Mutating a nanobody against a Streptomyces Uma2 family endonuclease

Target, a Uma2 family endonuclease from Streptomyces (possibly one domain of it): MTLAQWAYAAAEVPVYFIADPHAGRCRVFTHPQDGAYKRDLTVTYGEPVDLTDTVLGITLPTDEFPRD

Starting nanobody, numbered sequentially along the chain: DVQLVESGGGLVNPGGSLRLSCAASGRTISTDTIGWFRQAPGKEREFVVAITPGGIPLDAVSLEGRFTISRDNAKNTVYLQINSLRPEDTAVYYCASYRARGGIVIISIGGADYWGQGTLVTVSS

The two are predicted to dock like this:
């Protein structure tokens, strides 16, 4: 998939992190489809996020994400 | 020069409604994610809700359906409708803009590309 295919198929960013500095966690939204993000999960900072089933195809560390 | 300007704040009675606006100048925000944060007196700024370029809302936990976000790209503006206002909603409300990097947006206080100056919402008790 090219960058143009991303823009066409999803019209949306494939991955969102929302920082929750209160809890030391972030919410992760992935799999945009039909006007919604179909996957919504909470990840503790310091633990990696598995994005291998997204268009990014990676596991992403959260160690350096802003906590506040 | 890029600016985000919030407006629509004011004094309201409990149970009332307000519509806040986040108007951008100096940059077209149609491809940006716009988030709303709020900061109550004596508290830390906290995430409320965001809207993606495609118009999908991403909300904080426990919004109870009272907060509705929308965008009007022709006016380069994002709106936050707050219904059933309660005294605990009293805060300065800020909008922030975010661009994607590498297919990822990180919505955080420190990660915003631009911040507005804030608009005060006061709900009488």
């Amino acid at each position: 998939m090219t960058l143009a295919q991303w823009a066409y198929a999803a019209a949306e960013v494939p991955v969102y992190f929302i920082a929750d500095p209160h809890a030391g966690r972030c919410r992760v939204f992935t799999h945009p489809q039909d006007g919604a993000y179909k996957r919504d999960l909470t990840v503790t900072y310091g633990e990696p996020v598995d994005l291998t089933d997204t268009v990014l195809g990676i596991t992403l560390p959260t160690d350096e994400f802003p906590r506040d | 020069d890029v600016q985000l300007v919030e407006s629509g704040g004011g004094l309201v009675n409990p149970g009332g409604s307000l519509r806040l606006s986040c108007a951008a100048s100096g940059r077209t925000i149609s491809t940006d994610t716009i988030g709303w944060f709020r900061q109550a007196p004596g508290k830390e700024r906290e995430f409320v809700v965001a809207i993606t370029p495609g118009g999908i809302p991403l909300d904080a936990v426990s919004l109870e359906g009272r907060f509705t976000i929308s965008r009007d790209n022709a006016k380069n503006t994002v709106y936050l409708q707050i219904n059933s206002l309660r005294p605990e909603d009293t805060a300065v409300y800020y909008c922030a803009s975010y661009r994607a990097r590498g297919g990822i947006v990180i919505i955080s206080i420190g990660g915003a590309d631009y911040w507005g100056q804030g608009t005060l919402v006061t709900v009488s008790s």

All structures and effects on binding described here were computed rather than measured, with each outcome reflecting how favorable the modelled interface looked.

1. The first mutant, I56K/I107E, ranked far worse than the starting design, which remained the running best. In CDR2, I56 had rested against the target's E12 and its G35–Y37 loop. In CDR3, I107 had lain against target Y16 and I18 while its backbone hydrogen-bonded to F17 and A19. The mutant could not be placed reliably on the target. Charges are costly to bury against nonpolar surfaces, so either mutation could have been responsible.

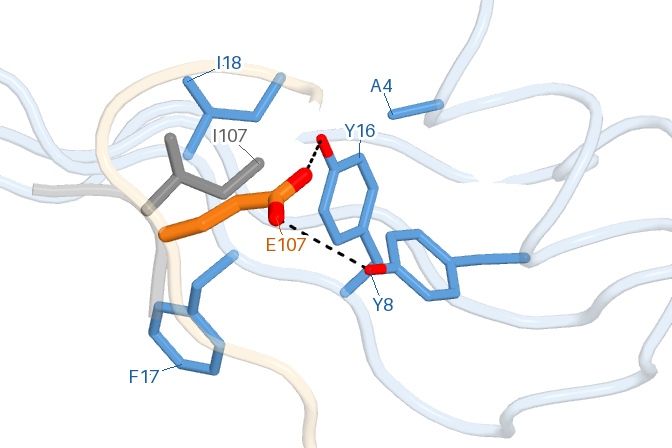
I107E is shown near target Y16, F17 and I18, with the old side chain in gray, the new one in orange and target residues in blue. Each close-up shows one of several predicted models, with close polar atoms joined by dashes; the description keeps to bonds found in a majority of the models.

2. With G54D/G103D, predicted affinity decreased sharply. Binder G54 had only grazed target E12, and D54 found no lasting partner. In CDR3, D103 kept the glycine's backbone hydrogen bond to target V15 and added contact with P14 and L56, but binder A100, I106 and I107 lost their respective contacts with V13, F65 and Y16. One new carboxylate sat near an acidic residue and the other beside nonpolar ones, both plausibly unfavorable.

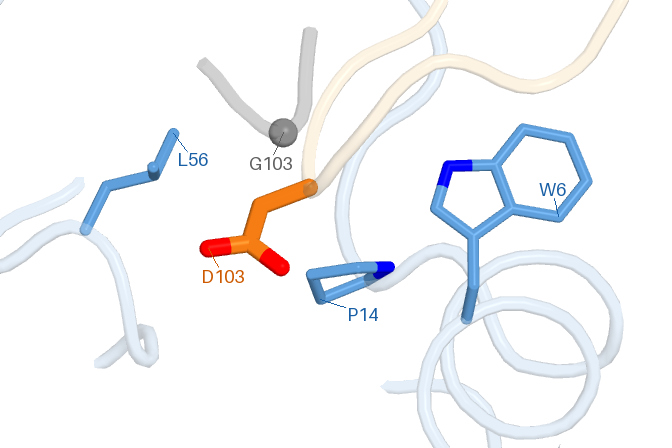
G103D is shown with target W6, P14 and L56.

3. V105Y/S108W was predicted to be severely damaging. Binder V105 had nestled against target V13 and Y16, with its backbone paired to V15 and F17 as in a β-sheet, while S108 had touched P66. No dependable bound structure emerged. One or both aromatic rings may have been too large for a segment held so close to the target.

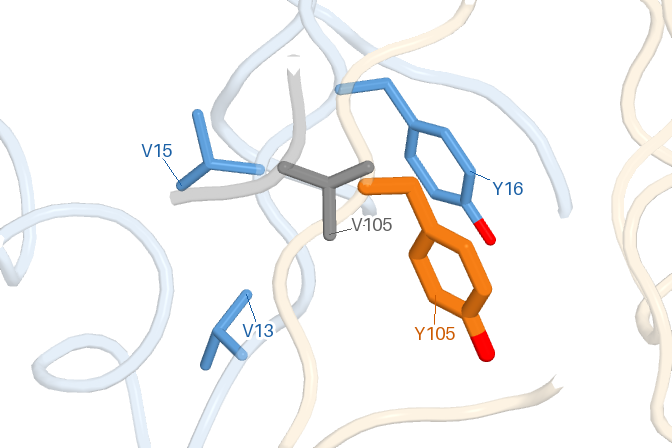
V105Y is shown with target V13, V15 and Y16.

4. L58H/G102V also ranked far below the starting design. L58, in CDR2, had sat among the target's aromatic Y16, F29 and Y37, whereas G102, in CDR3, had just brushed target L56. The mutant's binding mode was uncertain. Putting a polar histidine into that aromatic cluster was a likely liability, although the valine's effect could not be separated.

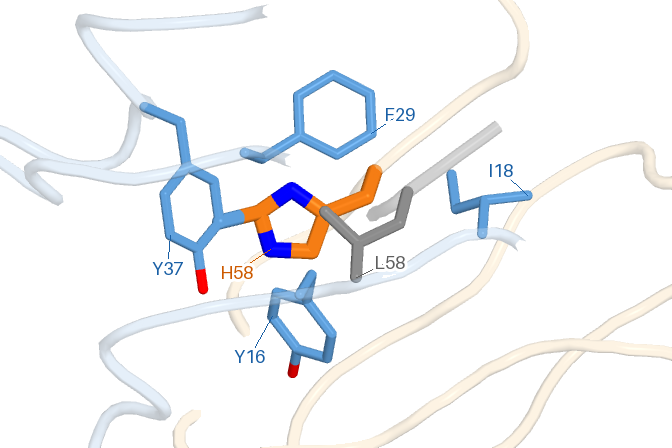
L58H is shown with target Y16, I18, F29 and Y37.

5. T52S ranked better and became the running best. Removing a methyl group from this CDR2 residue preserved its hydrogen bond to target E12 and its contact with Y16, but ended the contact with Y37. Next door, binder P53 now met V13, while A100 left V13 and S108 left P66. The smaller side chain may have let CDR2 settle more comfortably, though these mixed changes did not clearly explain the gain.

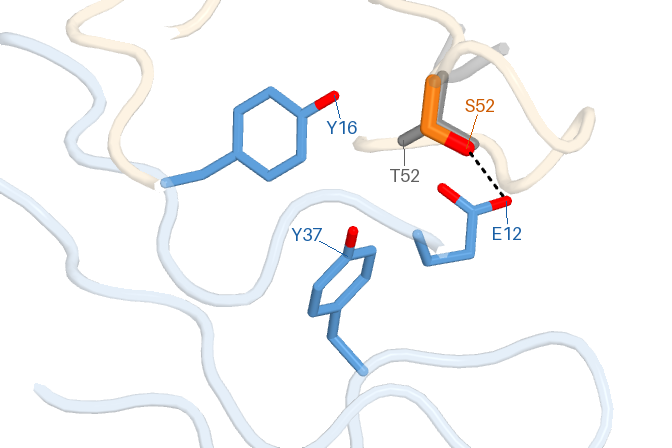
T52S is shown with target E12, Y16 and Y37.

6. G102L was predicted to be neutral and was not kept. The binder's leucine, like the glycine before it, only skimmed target L56. A hydrophobic side chain generally helps when it has a surface to bury against, and this one apparently found little.

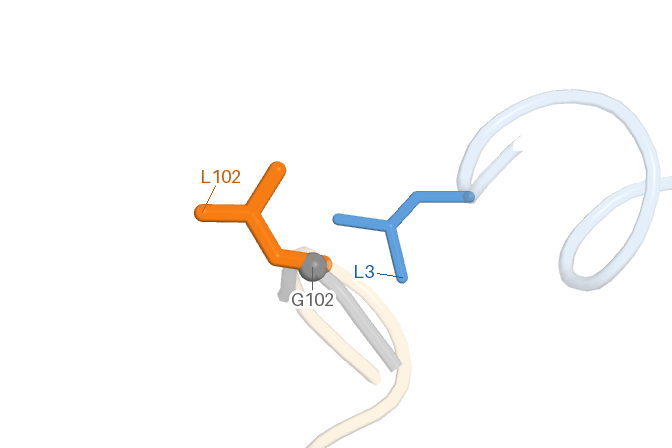
G102L is shown with target L3.

7. Predicted affinity fell steeply for T33N/D59E. In CDR1, N33 still touched and hydrogen-bonded to target Y16, as the threonine had. In CDR2, E59 was as marginal a neighbor of target R27 as the aspartate had been in the running best. The contacts therefore left the loss unexplained, and neither mutation could be singled out.

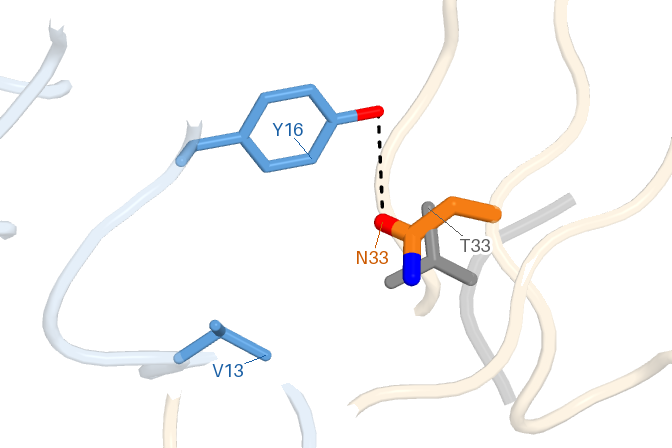
T33N is shown with target V13 and Y16.

8. G54W was predicted to be tolerated, but the running best stayed unchanged. The binder's tryptophan retained the glycine's backbone hydrogen bond to target E12, leaned on A10 and E12, and hydrogen-bonded to the backbone of A10. This CDR2 position evidently had room for a large ring, yet the extra contacts brought no predicted benefit.

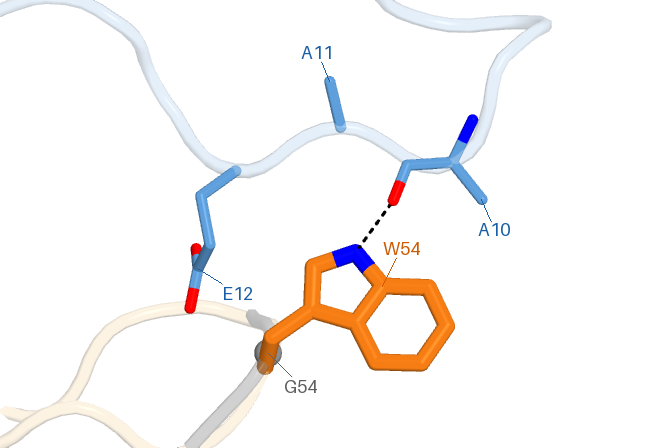
G54W is shown with target A10, A11 and E12.

9. The V105L/I107Y mutant ranked far worse. Both binder residues had flanked target Y16 and paired their backbones with the V15–A19 strand, and no trustworthy complex was obtained once they were replaced. Valine and isoleucine branch at the β-carbon, which favors an extended backbone and gives a compact shape. Hydrophobic character alone was apparently not enough at one or both sites.

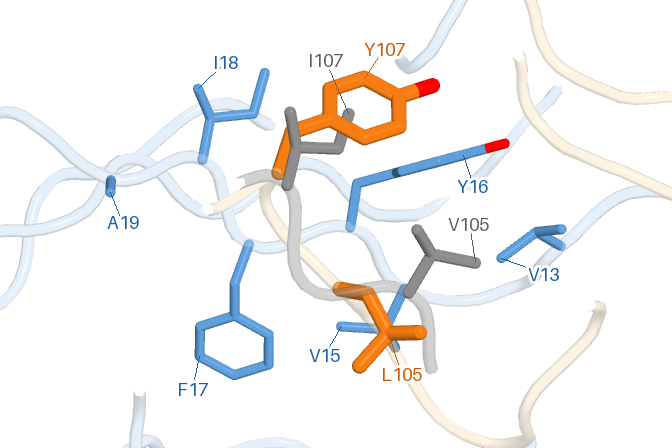
I107Y and V105L are shown laid onto the earlier design's pose, with target V13 and V15–A19.

10. I104N, on its own, was predicted to be strongly deleterious. This CDR3 isoleucine had fitted against a hydrophobic patch formed by target F17, L56 and L60. With asparagine, the nanobody had no well-defined position on the target. An amide of similar size would shed water there with few hydrogen-bond partners in return, which suggested that position 104 needed a nonpolar side chain.

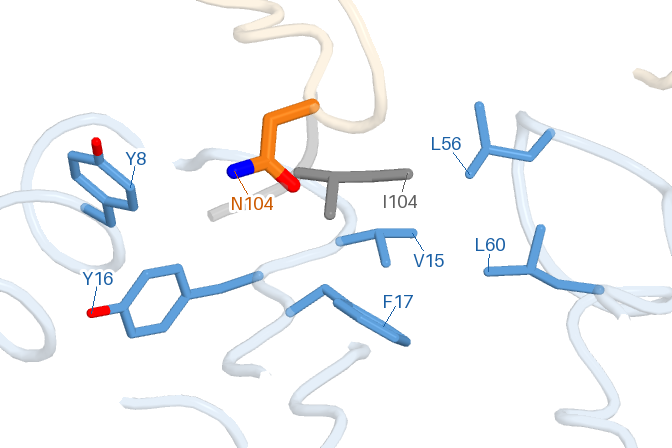
I104N is shown with target Y8, V15, Y16, F17, L56 and L60.

11. Predicted affinity increased with G110H/G111F, and both mutations joined T52S in the running best. Binder G110 had offered only a backbone hydrogen bond to target D68, and G111 had made no persistent contact. Now H110 lay against P21 and P66 and hydrogen-bonded to D68, while F111 also covered P66. Aromatic rings stack well on proline, so the pair probably helped by extending the CDR3 interface onto these target loops.

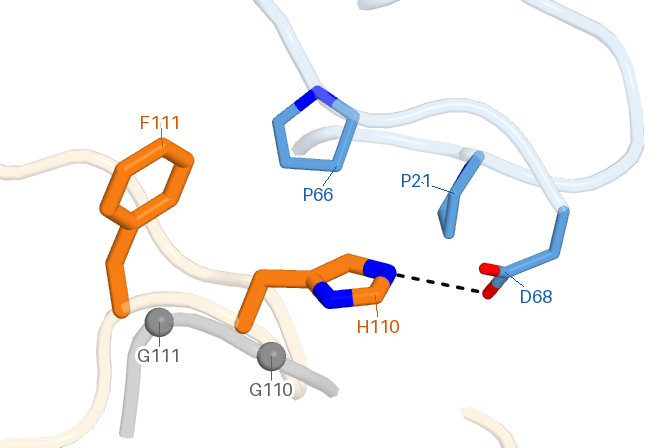
G110H and G111F are shown with target P21, P66 and D68.

12. G103E ranked worse than the new running best. The glutamate kept the backbone hydrogen bond to target V15 and reached P14 and L56. Its neighbor, binder I104, gained V15 but lost L60, and binder D59 formed a backbone hydrogen bond to R27. As with the aspartate in mutant 2, an acid in these nonpolar surroundings may have cost more than its contacts were worth.

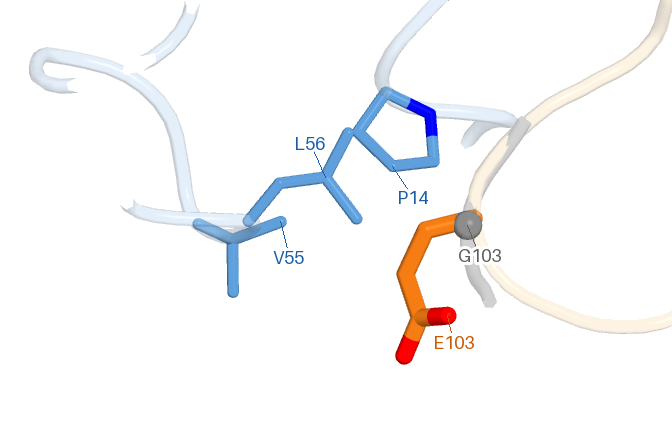
G103E is shown with target P14, V55 and L56.

13. H110I was predicted to be deleterious. The binder's isoleucine still touched target P66 but gave up the contact with P21 and the hydrogen bond to D68. This single mutation showed that the predictions preferred histidine here, probably because its ring could both lie against the prolines and donate a hydrogen bond to the nearby carboxylate.

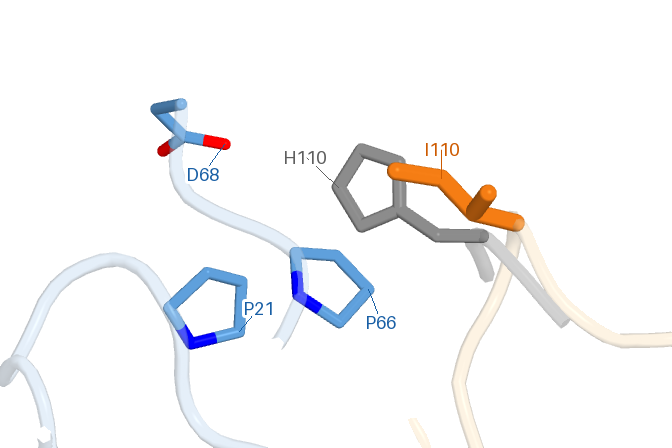
H110I is shown with target P21, P66 and D68.

14. T33D produced a large decrease in predicted affinity. The aspartate still contacted and hydrogen-bonded to target Y16, but CDR2 loosened: binder S52 and G54 lost their hydrogen bonds to E12, and P53 left V13. New contacts from binder S108 to A19 and I109 to P21 did not compensate. Together with mutant 7, this suggested that a hydrogen bond to Y16 was not sufficient, and that threonine's shape and neutrality might matter.

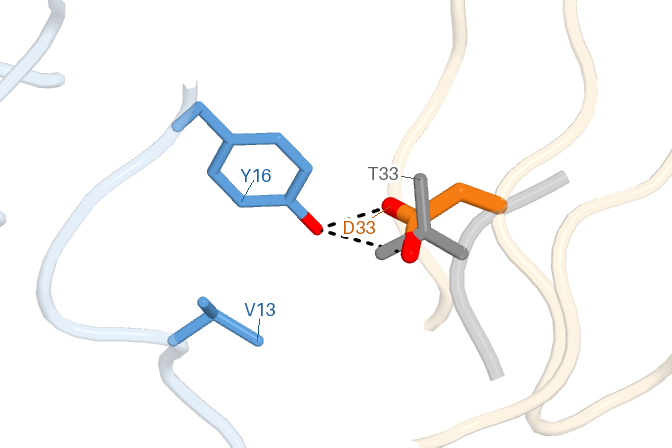
T33D is shown with target V13 and Y16.

15. S52F/I107V ranked far below the running best. Binder F52 touched target Y16 and Y37 but could not replace the serine's hydrogen bond to E12, while V107 retained the isoleucine's partners. Binder T33, P53 and G54 lost interactions with Y16, V13 and E12, although CDR3 gained some with V15, A19 and P21. The losses clustered around position 52, hinting at crowding by the ring, but a cost from the shorter valine remained possible.

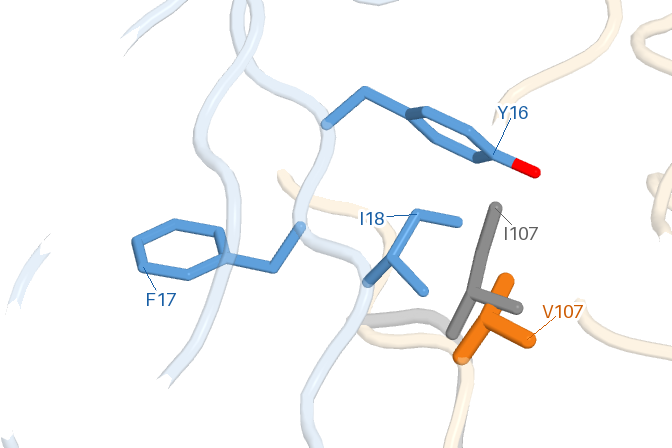
I107V is shown with target Y16, F17 and I18.

16. T31S/L58R was predicted to be damaging. Binder position 31, in CDR1, stayed clear of the target with either residue. R58 reached target Y16, F29 and Y37, as leucine had, but binder T33 lost its hydrogen bond to Y16 and S52 no longer touched that ring. CDR3 picked up contacts with V13, V15 and A19. The long, charged arginine was the likelier cause, perhaps disturbing the arrangement around Y16.

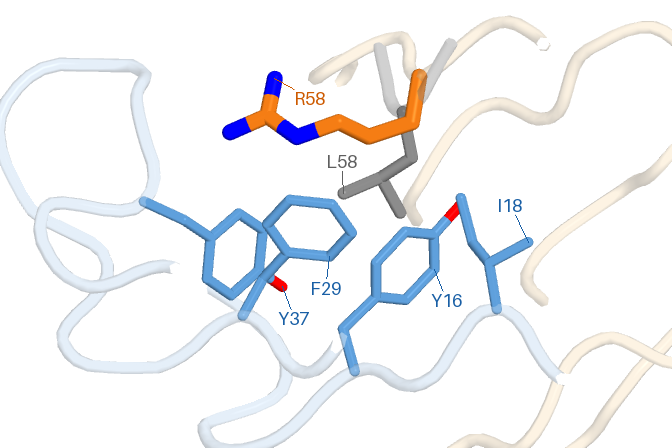
L58R is shown with target Y16, I18, F29 and Y37.

17. Predicted affinity decreased for A100V/I107L. In CDR3, V100 firmed up the alanine's faint contact with target V13, and L107 preserved both the packing against Y16 and I18 and the backbone bonds to F17 and A19. Nothing in these contacts accounted for the decline. Leucine's weaker preference for a strand conformation was one possibility, but it was not tested alone.

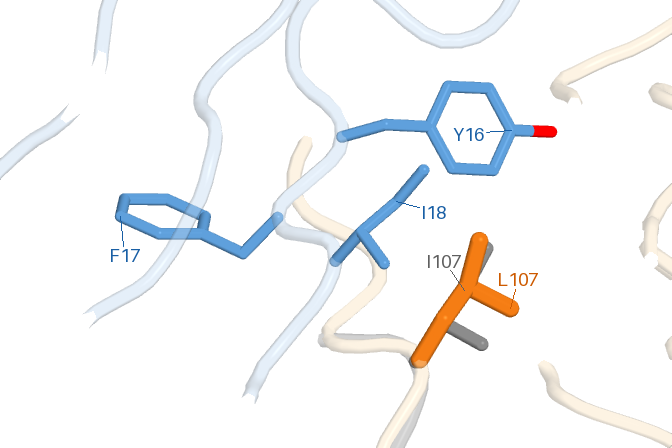
I107L is shown with target Y16, F17 and I18.

18. T33R/V105I ranked far worse. Binder T33 had hydrogen-bonded to target Y16, and V105 had packed against the same ring and V13. The mutant yielded no convincing bound arrangement. Both mutations added bulk around Y16, so crowding was plausible. Since the arginine also brought a charge and a much larger change in size, the result said little about isoleucine at 105 by itself.

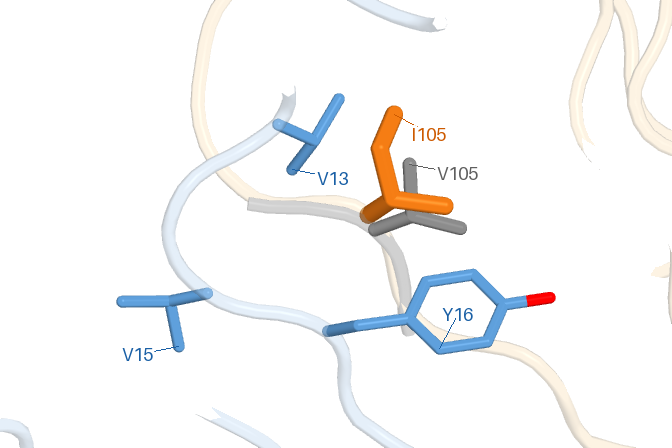
V105I is shown with target V13, V15 and Y16.

19. G54N/S108G was predicted to be advantageous, and both mutations were kept. Binder N54 lost the glycine's backbone hydrogen bond to target E12 and only lightly touched A11 and E12; G108, like the serine, hardly met A19. Binder S52 and I56 also let go of E12, and I56 left A36. Meanwhile, binder I109 gained packing on P21, H110 on D68 and F111 on A19. Glycine's flexibility may have helped this end of CDR3 settle, but neither mutation was tested alone.

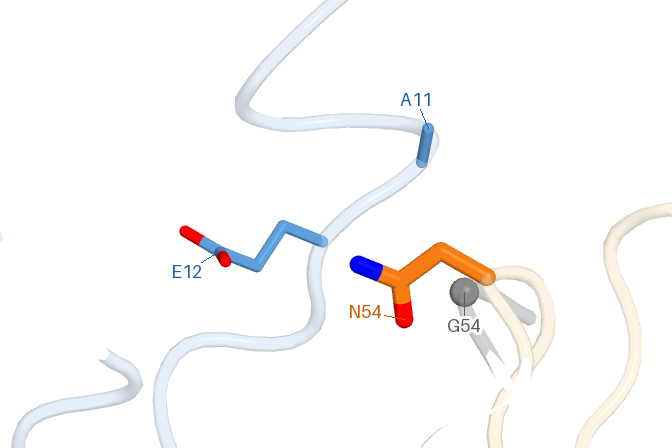
G54N is shown with target A11 and E12.

The best design overall carried T52S/G54N/S108G/G110H/G111F. It ranked far better than the starting nanobody, and its interface was predicted with confidence.

Final sequence: DVQLVESGGGLVNPGGSLRLSCAASGRTISTDTIGWFRQAPGKEREFVVAISPNGIPLDAVSLEGRFTISRDNAKNTVYLQINSLRPEDTAVYYCASYRARGGIVIIGIHFADYWGQGTLVTVSS

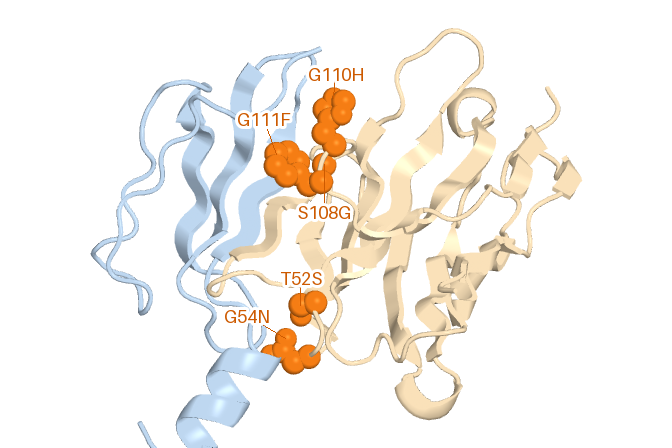
The whole final complex is shown with the target in pale blue, the binder in pale orange and the side chains that differ from the start as orange spheres.

Against this target, the predictions favored a CDR3 that paired with the V15–A19 strand through the backbones of binder G103, V105 and I107. Nonpolar, β-branched side chains lined this segment: I104 on target V15, F17, L56 and L60, V105 on V13 and Y16, I106 on F17 and F65, and I107 on Y16 and I18. The evidence was clearest for a hydrophobic residue at 104, because 105 and 107 were changed only in double mutants and 106 was never varied. Farther along, the preferred design had I109 on target P21, a hydrogen-bonding histidine at 110 by P21, P66 and D68, and an aromatic F111 over A19, F65 and P66.

Around target Y16, the predictions favored small hydroxyl-bearing residues, with threonine at binder 33 and serine at 52. Nonpolar side chains completed this face: binder P53 on V13, I56 on G35 and Y37, L58 among Y16, F29 and Y37, and framework F47 on I18. Binder positions 54 and 102 accepted larger residues, and hydrogen bonds to target E12 appeared dispensable.

The predictions argued against acids at binder 33 or 103, a polar amide at 104 and a purely aliphatic replacement for H110. With less certainty, they also disfavored added bulk or charge around target Y16. Extra contacts alone did not reliably improve a design, so the best guide was whether a side chain suited its surroundings and left the strand pairing and the packing around Y16 intact.